What Makes a Binder Better Against the L,D-TPase Catalytic Domain

The target is the L,D-TPase catalytic domain-containing protein from Actinomycetes.

Target sequence: MGTVRKIVGIAATTAALGTAGAIAAPAASAEIAPCSAAADACIQLGINAAWVMDNGNTTYGAVPITSGKPGYETPTGTFQVTFKDADYWSQAYDAPMPNAVFFTTSGIAFHEGSLDVLSHGCIHLSPEASVEFFNGLEPGDTVEVVA

Starting binder, the first incumbent: QETEEQRRLRQQYRREWEEMRQRFQREYQQYMQQVRAQIAANGGNGTDAQAQQQLFNAVRQFDRGFHQENRPFFEQFRRRDDDDRYYPDYWLLI

The predicted pose of the binder on its target:
């Protein structure tokens, strides 16, 4: 039960509503997706954010992500969803990838995973976000990854 | 080719993972409901840029706290944590 999880973030929201003086420097903008109108999913690695898009409009997001660690960076560029599997099991690593939505031929996917760790290239989503990305994307949809 | 024992273990892991995921979802919803209520009480409408940023940060903070509080569960899937061996836990493989 937790006041420990009571977010200092309510105080952070009041930074927008805060008293004058040093209104906090603009937070990293997560509210505007930086991808083309063709993107059905947008990933901005520099701020660790992702969106589901439809015809240039955000339908879900921004949500926080983690991505590939140094040496295993998630590639930037334009990709297409190849397949998805709500209950994907990686036999190579004997581990689950819940709500996997693959978008490279090298095995990089969105999937449910901890936002506390970087990956070998995949995009980790919170459990709720993983459901929204899984339901919001279909094979052939465009995934844009920007810095 | 999957053996019978490997299939049984995989099915057990899927059940345990789904139970943890459902618990995460319940606690997440309660937490985010409190965050949204606080935004509304402070005069925000939940659609402006700063309310959106607060929601974004709240998701990240909840996730980190949840995984830290439940580290024993998540560490059972961690096989190696050595940069030179390339067998990180499954949270790092992908």
């Amino acid at each position: 039960m937790g006041t420990v999880r009571k977010i200092v973030g309510i105080a952070a929201t009041t930074a927008a509503l805060g008293t004058a003086g040093a209104i906090a420097a603009p937070a990293a903008s997560a509210e505007i997706a930086p991808c083309s109108a063709a993107a059905d999913a947008c990933i901005q690695l520099g701020i660790n954010a992702a969106w589901v898009m439809d015809n240039g409009n955000t339908t879900y997001g921004a949500v926080p992500i983690t991505s590939g660690k140094p040496g295993y960076e998630t590639p930037t560029g334009t990709f297409q969803v190849t397949f998805k599997d709500a209950d994907y099991w990686s036999q190579a690593y004997d581990a689950p990838m819940p709500n996997a939505v693959f978008f490279t031929t090298s095995g990089i996917a969105f999937h449910e995973g901890s936002l506390d760790v970087l990956s070998h290239g995949c995009i980790h989503l919170s459990p709720e976000a993983s459901v929204e990305f899984f339901n919001g994307l279909e094979p052939g949809d465009t995934v844009e990854v920007v810095a | 080719q999957e053996t019978e024992e490997q299939r049984r273990l995989r099915q057990q892991y899927r059940r345990e993972w789904e139970e943890m995921r459902q618990r995460f979802q319940r606690e997440y919803q309660q937490y985010m409901q409190q965050v949204r209520a606080q935004i509304a009480a402070n005069g925000g409408n939940g659609t402006d840029a700063q309310a959106q940023q607060q929601l974004f940060n709240a998701v990240r903070q909840f996730d980190r706290g949840f995984h830290q509080e439940n580290r024993p569960f998540f560490e059972q899937f961690r096989r190696r944590d050595d940069d030179d061996r390339y067998y990180p836990d499954y949270w790092l493989l992908i």

Every structure and every outcome described here is computed, not measured, so all statements about binding are predictions.

1. If the binder carried F62→G + D63→E + L93→I, would its binding to the target get stronger? In helix 2, F62 has no lasting contact with the target, while the side chain of D63 hydrogen-bonds to the backbone of the target's L115 and rests against that residue. L93, in the C-terminal loop, only grazes the target's Y93 and H120.

Result: No, it is predicted to weaken instead, and the starting binder remains the incumbent. The model no longer settles on a reliable placement, so no new contacts can be read. Glycine is a poor helix former, which may unsettle helix 2, but the three substitutions cannot be separated.

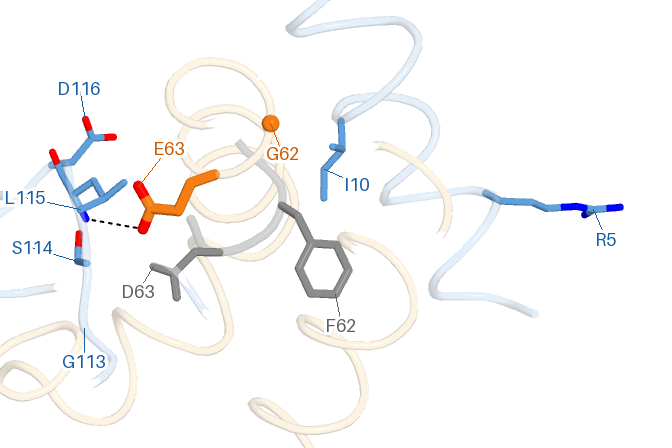
Close-up of F62→G and D63→E, with old side chains gray, new ones orange and the target's residues blue, including S114, L115 and D116. Throughout, dashed lines are the polar contacts of just the one model drawn; the discussion ignores those that don't recur across predictions.

2. Suppose R14→E + F24→Y + W91→H were present. Would this binder become a poorer binder of the target? In helix 1, R14 lies against the target's W89 and F24 against its P127. W91, in the C-terminal loop, makes only slight contact with V117.

Result: No, it is predicted to be about as good as before, and the incumbent stays. E14 and Y24 keep their partners, and H91 now meets the target's Y93, H111 and C122. Elsewhere Q53 loses A27 and R64 loses D116, so gains and losses may roughly cancel.

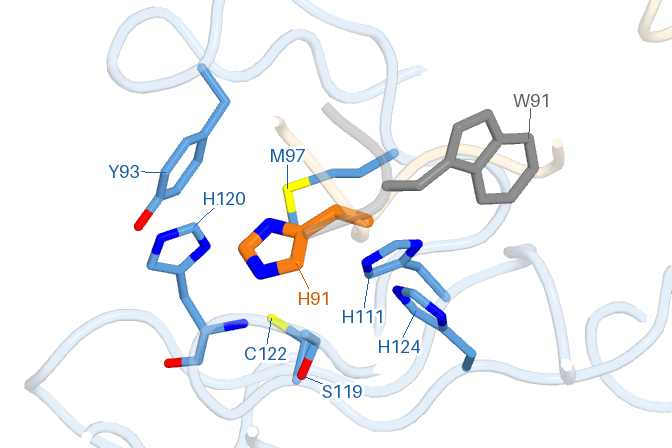
Close-up of W91→H, with the target's Y93, H111 and C122 among the residues drawn.

3. Would L92→A tighten or loosen the grip on the target? L92 sits in the C-terminal loop and just brushes the target's V117.

Result: Tighten it, by prediction, and this design becomes the incumbent. A92 still makes only light contact, now with V117 and L118, and two contacts elsewhere disappear: Q53 with A27, and I94 with H111. The contacts therefore don't account for the gain; the smaller side chain may simply let the loop settle more easily.

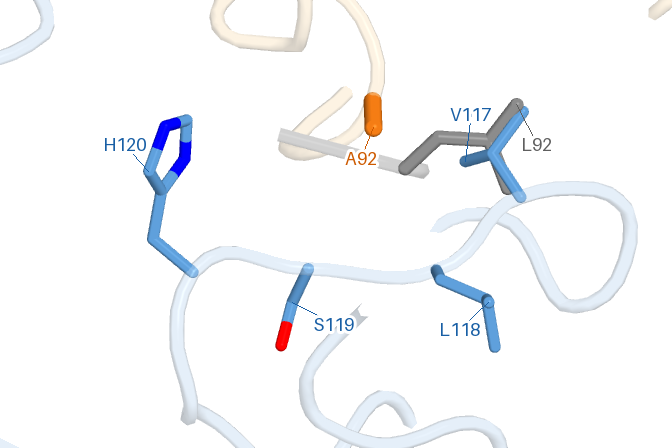
Close-up of L92→A, with the target's V117, L118 and H120 among the residues drawn.

4. Does the binder's predicted binding get stronger with Y28→H + A49→G + V59→L? Y28, in helix 1, packs against the target's E128. A49, at the start of helix 2, hardly meets the target's E31, and V59, farther along that helix, lies on P64.

Result: No, it is predicted to weaken, and the incumbent is kept. The binder's position becomes too uncertain to interpret any contact. Glycine in place of alanine may loosen the helix, though the blame could equally lie with either of the other two changes.

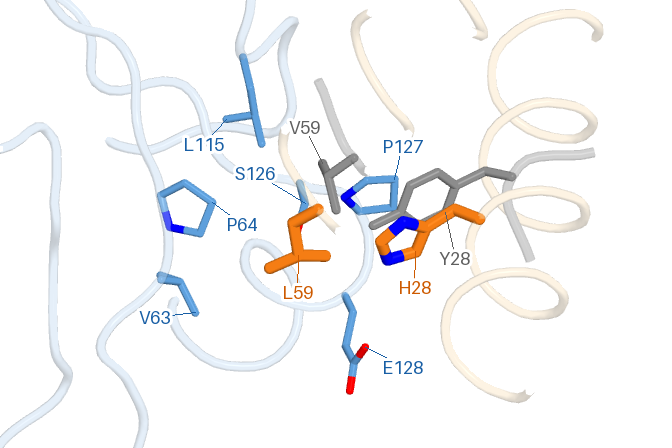
Close-up of Y28→H and V59→L, with the target's P64, L115 and E128 among the residues drawn.

5. Suppose R14→Q + F77→Y + L93→W were present. Would this design be a poorer binder? R14 in helix 1 covers the target's W89, F77 in helix 2 has no steady partner on the target, and L93 in the C-terminal loop rests on the target's Y93.

Result: Yes, a poorer one is predicted, so the incumbent holds. Once more the model offers no dependable pose. Neither the contacts nor the combination shows which substitution matters.

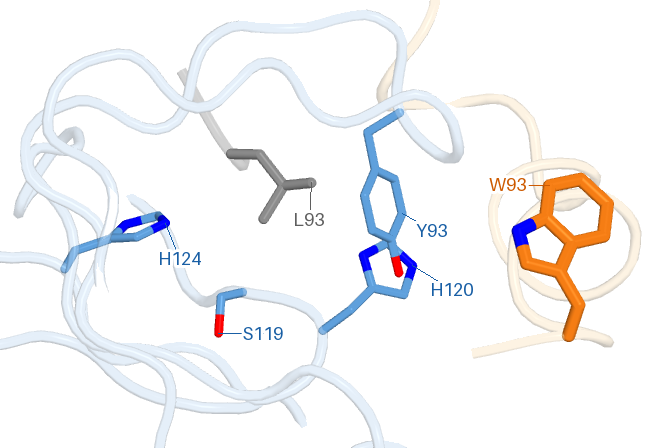
Close-up of L93→W, laid onto the earlier design's pose, with the target's Y93, H120 and H124 among the residues drawn.

6. Would R21→E + R79→Q + L93→Y tighten or loosen the grip? R21, in helix 1, forms a salt bridge with the target's E112 and also touches P98. R79, in the loop after helix 2, barely reaches the target's A92, and L93 rests on the target's Y93.

Result: Loosen it, the model predicts, and the incumbent stays. The binder has no trustworthy placement here. Putting a negative glutamate where R21 faced the negative E112 would likely cause repulsion, but the other two changes may contribute.

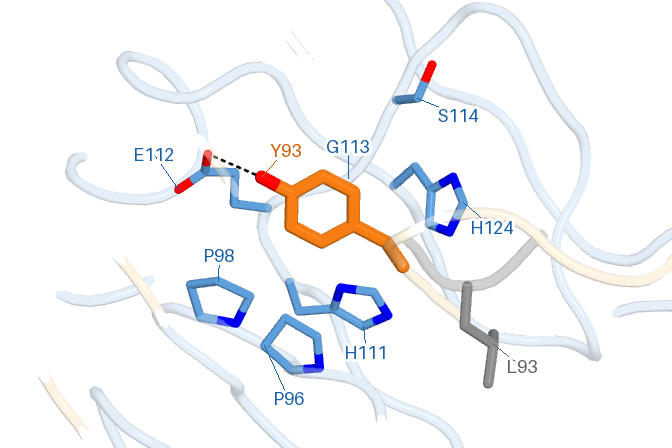
Close-up of L93→Y, with the target's P96, P98 and E112 among the residues drawn.

7. If the incumbent carried R60→L + L93→Y, would its binding get stronger? R60, in helix 2, lies over the target's P64, and L93 in the C-terminal loop touches the target's Y93.

Result: Yes, it is predicted to get far stronger, and this design becomes the incumbent. The pose shifts: L60 now covers both P64 and L115, the binder's Y93 reaches P96 and P98, and H67 gains D116. A greasy leucine probably suits P64 and L115 better than a charged arginine does, although the two substitutions share the credit.

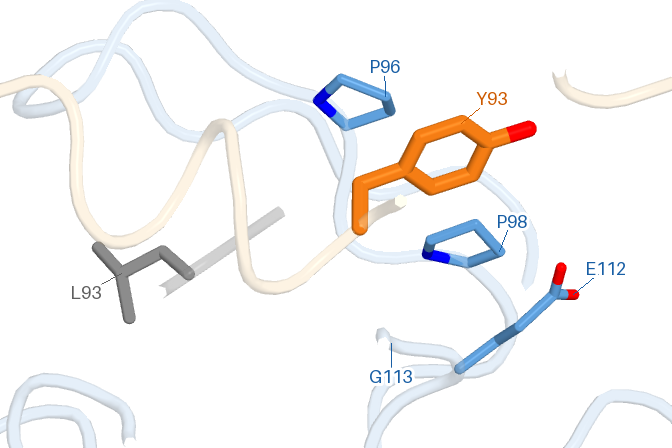
Close-up of L93→Y, with the old binder laid onto the new pose and the target's P96, P98 and E112 among the residues drawn.

8. Suppose V59→L were present on its own. Would this binder become a poorer one? V59, in helix 2, sits against the target's P64.

Result: Yes, a far poorer one is predicted, and the incumbent is unchanged. Oddly, L59 touches more of the target, adding L115 and S126 to P64, and R21 packs on E112, while H67 loses D116. The contact list does not explain so large a drop; perhaps there is little room for a bulkier side chain here.

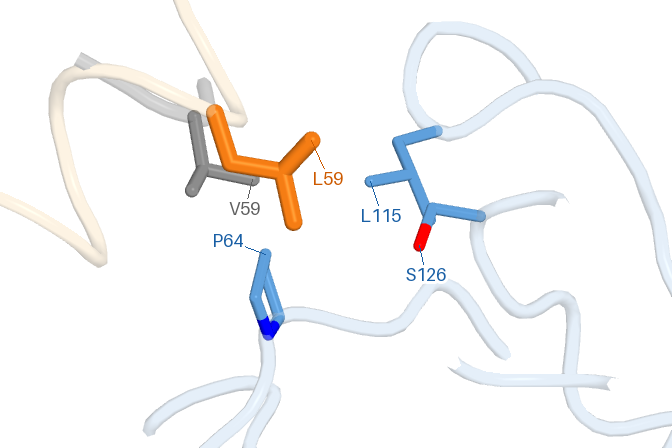
Close-up of V59→L, with the old binder laid onto the new pose and the target's P64, L115 and S126 drawn.

9. Would R21→H + F56→W tighten or loosen the grip on the target? R21 in helix 1 touches the target's P98 and forms a salt bridge with E112. F56, in helix 2, nestles among the target's A49, A62, V63 and P64.

Result: Loosen it, by prediction, so the incumbent remains. H21 keeps P98 and hydrogen-bonds to E112, but the salt bridge is gone. W56 keeps all of its predecessor's partners, and I94 gains a backbone pairing with C122, while H67 loses D116 and the binder's Y93 loses P96. The lost salt bridge is a plausible cause, not an isolated one.

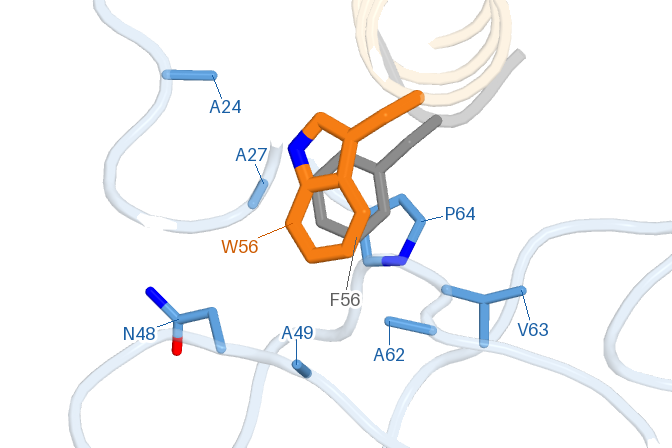
Close-up of F56→W, with the target's A49, A62, V63 and P64 among the residues drawn.

10. Would the binder be predicted to hold its target more strongly with Q22→R + N70→R + F77→R? Q22 lies in helix 1, N70 and F77 in helix 2, and none of them has a steady contact with the target.

Result: Yes, stronger binding is predicted, and this design becomes the incumbent. The three arginines have no steady target contact either, though the pose shifts. Nothing in the contacts explains the improvement, and it cannot be assigned to any one of them.

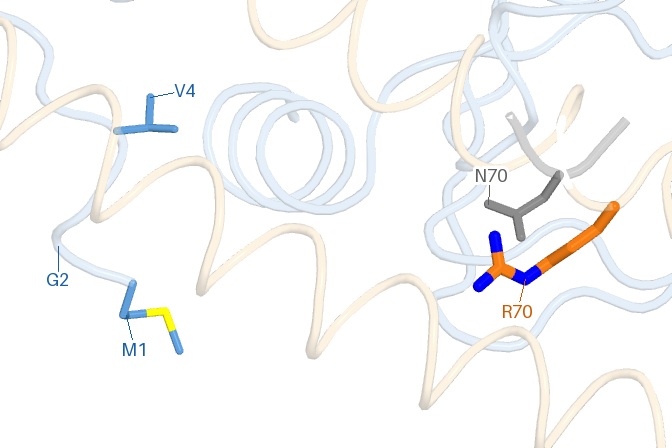
Close-up of N70→R, with the target's M1, G2 and V4 drawn.

11. Suppose V59→I + D81→L + Y86→R were present. Would the design be predicted to bind less well? V59 in helix 2 lies on the target's P64. D81, in the loop after helix 2, touches nothing steadily, and Y86, farther along, hydrogen-bonds to the target's D94 and packs against it.

Result: Yes, poorer binding is predicted, and the incumbent stays. I59 keeps P64 and L81 stays without a partner, but R86 only skims the target's Y93 and D94. P88 gains the target's Y93, while W17 loses P98 and Y28 its hydrogen bond to E128. Losing Y86's hold on D94 may hurt, but the changes came together.

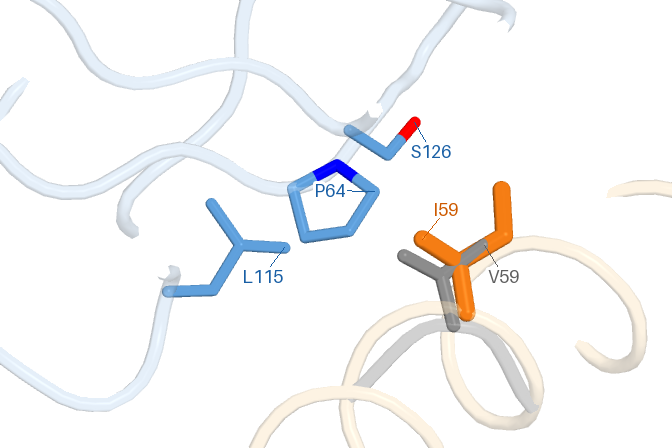
Close-up of V59→I, with the old binder laid onto the new pose and the target's P64, L115 and S126 drawn.

12. Would D89→S + Y93→K tighten or loosen the grip? Both residues are in the C-terminal loop. The backbone of D89 pairs with the backbone of the target's D94, and the backbone of the binder's Y93 hydrogen-bonds to the target's H124.

Result: Loosen it, according to the prediction, and the incumbent is retained. S89 has no steady contact, and the backbone of K93 bonds to H120 instead of H124. The missing link at position 89 may be part of the cost, though the lysine cannot be cleared.

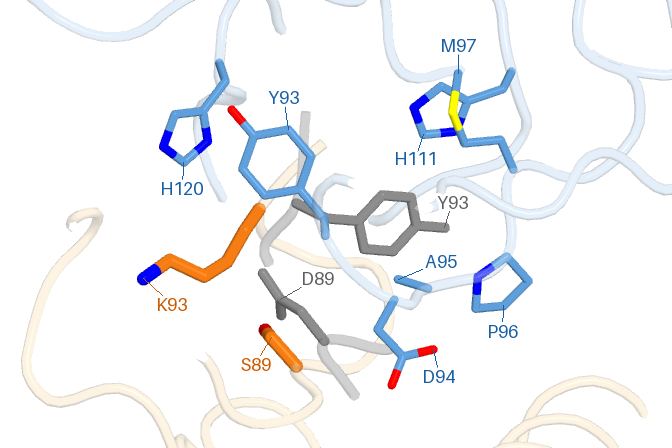
Close-up of D89→S and Y93→K, with the target's D94, H111 and H120 among the residues drawn.

13. If the incumbent carried L60→R + H67→S, would its predicted binding get stronger? Both positions are in helix 2. L60 packs against the target's P64 and L115, and H67 against S114 and D116.

Result: No, it is predicted to weaken greatly, so the incumbent holds. R60 makes only faint contact with N48, P64, I65 and L115, and S67 is just as loosely placed against S114 and D116. R71 also loses a salt bridge with D116, while W91 gains G113. A charged arginine probably fits poorly beside P64 and L115, with the smaller serine perhaps adding to the loss.

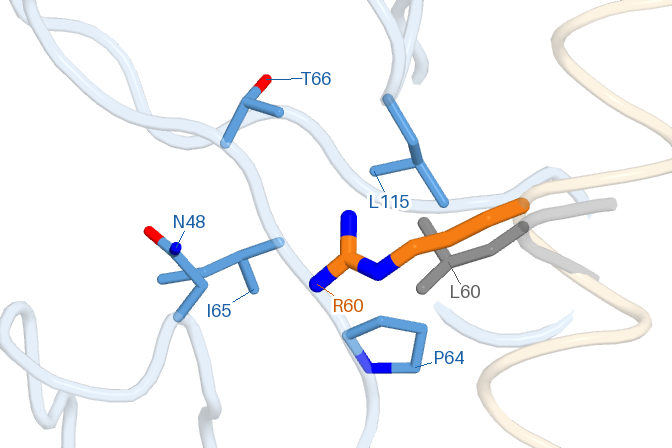
Close-up of L60→R, with the target's N48, P64 and L115 among the residues drawn.

14. Suppose Q25→V + F56→W + R85→P were present. Would this binder become a poorer one? Q25 in helix 1 packs on the target's P127, F56 in helix 2 on A49, A62, V63 and P64, and R85, in the C-terminal loop, on nothing steady.

Result: No, a better one is predicted, and it becomes the incumbent. V25 keeps P127, P85 has no steady contact, and W56 adds A28 and S29 to the old partners. The side chain of Y13 now hydrogen-bonds to the backbone of D94, and W17 trades P98 for W89. Tryptophan's larger aromatic surface likely helps, but the three substitutions were not tested apart.

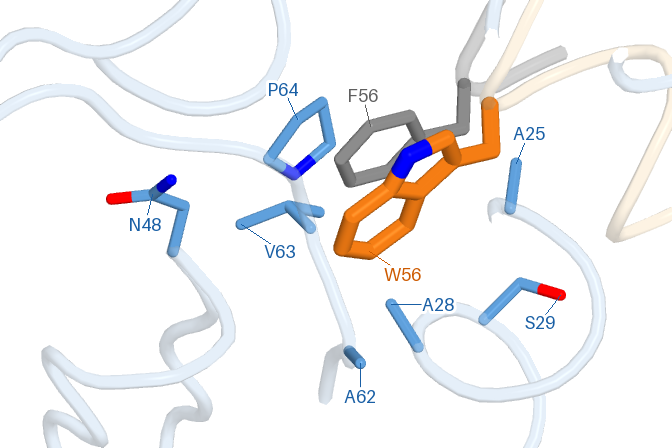
Close-up of F56→W, with the old binder laid onto the new pose and the target's A28, S29, A62 and P64 among the residues drawn.

15. Would R14→L + W17→Y + I94→M tighten or loosen the grip? In helix 1, R14 packs on the target's W89, and W17 on W89, A95 and P96. I94, at the C-terminus, touches the target's Y93 and M97 and pairs backbone to backbone with C122.

Result: Loosen it, the prediction says, and the incumbent stays. L14 keeps W89, but Y17 retains only P96. M94 moves to A95, with a backbone hydrogen bond to H124. Y13 loses D94, and Y28 its hydrogen bond to E128. Tyrosine is smaller than tryptophan and may cover too little, though the terminal change could matter as much.

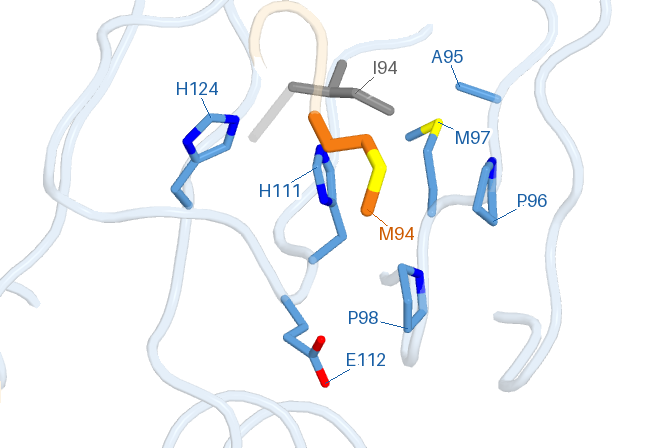
Close-up of I94→M, with the target's A95, M97 and H124 among the residues drawn.

16. Does predicted binding get stronger with R21→H + F24→M? In helix 1, R21 packs on the target's P98 and E112 and forms a salt bridge with E112, while F24 lies against E112 and P127.

Result: No, it is predicted to weaken, leaving the incumbent in place. H21 keeps P98 and a hydrogen bond to E112, and M24 keeps only P127. R10 gains D94 and W17 gains P98, but Y13 loses D94 and W17 loses W89. The loss of the salt bridge is again a likely factor, with methionine's share unknown.

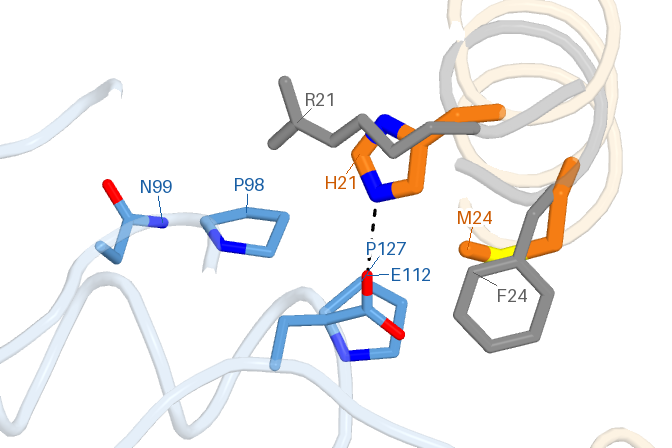
Close-up of R21→H and F24→M, with the target's P98, E112 and P127 among the residues drawn.

17. Suppose Y28→S + Q52→M + Q53→F were present. Would the design be a poorer binder? Y28 in helix 1 packs on the target's S126, P127 and E128 and hydrogen-bonds to E128. At the start of helix 2, Q52 scarcely meets the target's S29, while Q53 packs on A25 and hydrogen-bonds to S29.

Result: Yes, a far poorer one is predicted, and the incumbent remains. S28 keeps P127 and E128, bonding to the latter's backbone. M52 reaches E31, and F53 turns to T14, A15 and A24, giving up S29. W17, R21 and Q29 gain contacts, but Y13 loses D94 and W17 loses A95. Small serine cannot replace tyrosine's aromatic surface, yet the trial does not separate that from the other changes.

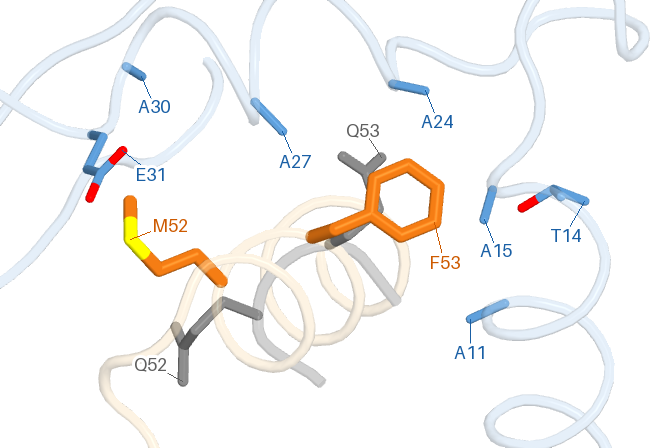
Close-up of Q52→M and Q53→F, with the target's T14, A15, A24 and E31 among the residues drawn.

18. Would R21→H alone tighten or loosen the grip on the target? R21, in helix 1, packs on the target's P98 and E112 and forms a salt bridge with E112.

Result: Loosen it, by prediction, and the incumbent is kept. H21 still touches both residues and hydrogen-bonds to E112, but the salt bridge is lost, as are Y13's contacts with D94 and W17's with W89. With no other substitution present, the drop belongs to this one; histidine, usually less charged than arginine, is probably a weaker partner for a glutamate.

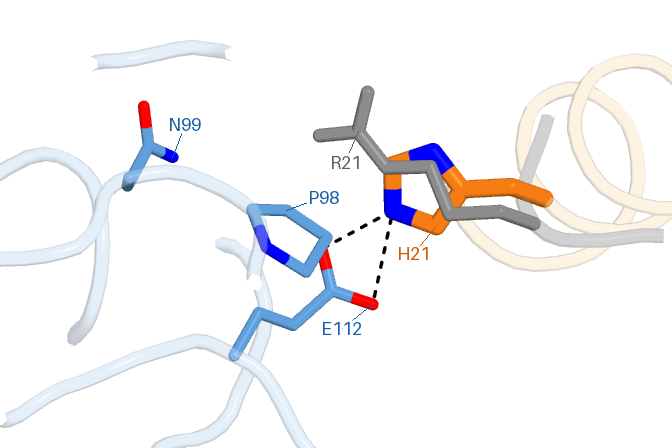
Close-up of R21→H, with the target's P98, N99 and E112 drawn.

The best design overall is the one from trial 14, predicted to bind far better than the starting binder.

Final binder: QETEEQRRLRQQYRREWEEMRRRFVREYQQYMQQVRAQIAANGGNGTDAQAQQQLWNAVLQFDRGFHQERRPFFEQRRRRDDDDPYYPDYWAYI

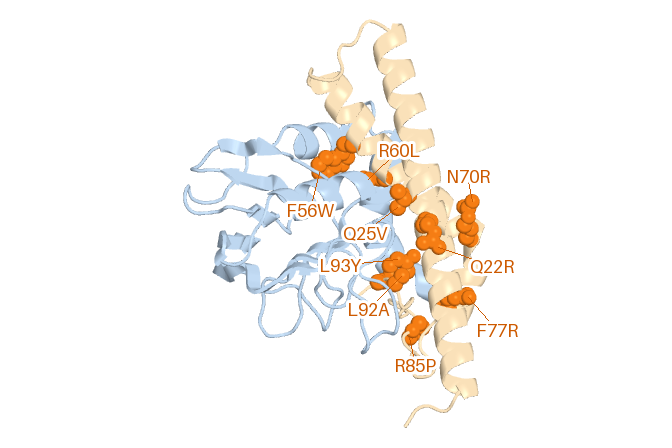
The whole final complex, with the target pale blue, the binder pale orange and the side chains that differ from the start shown as orange spheres.

What does this target want from a binder? Along helix 1, the predictions favor a positive arginine at position 21 to pair with the target's E112: histidine alone lowers predicted binding, and glutamate appears only in a losing combination. They also favor broad aromatic side chains at 17, against W89, A95 and P96, and at 28, against S126, P127 and E128, though the replacements there were never tested alone. Position 14 is unsettled: glutamate in company left the prediction about level, while glutamine and leucine appear only in losing combinations.

Along helix 2, the patch around P64 and L115 calls for a greasy side chain. Leucine at 60 is in the winning pair and arginine in the losing one, each time with a partner change. Position 59 favors compact valine: leucine alone is predicted to be far worse, even with more contacts. Tryptophan at 56 spans the surface from A28 to P64; it lost beside R21→H and won in a trio that left R21 intact, so its own share is unproven. D63, which bonds to S114 and to the backbone of L115 and D116, is probably best kept, though its one replacement came in company.

In the C-terminal loop, alanine at 92 is the one gain tied to a single substitution. Tyrosine at 93 looks suitable, and D89, which in the final design pairs with K69, seems worth keeping. The predictions advise against negative charge facing E112, extra bulk at 59 and arginine at 60. They also warn that more contacts do not always mean better predicted binding, and that some gains, such as the three arginines away from the interface, remain unexplained.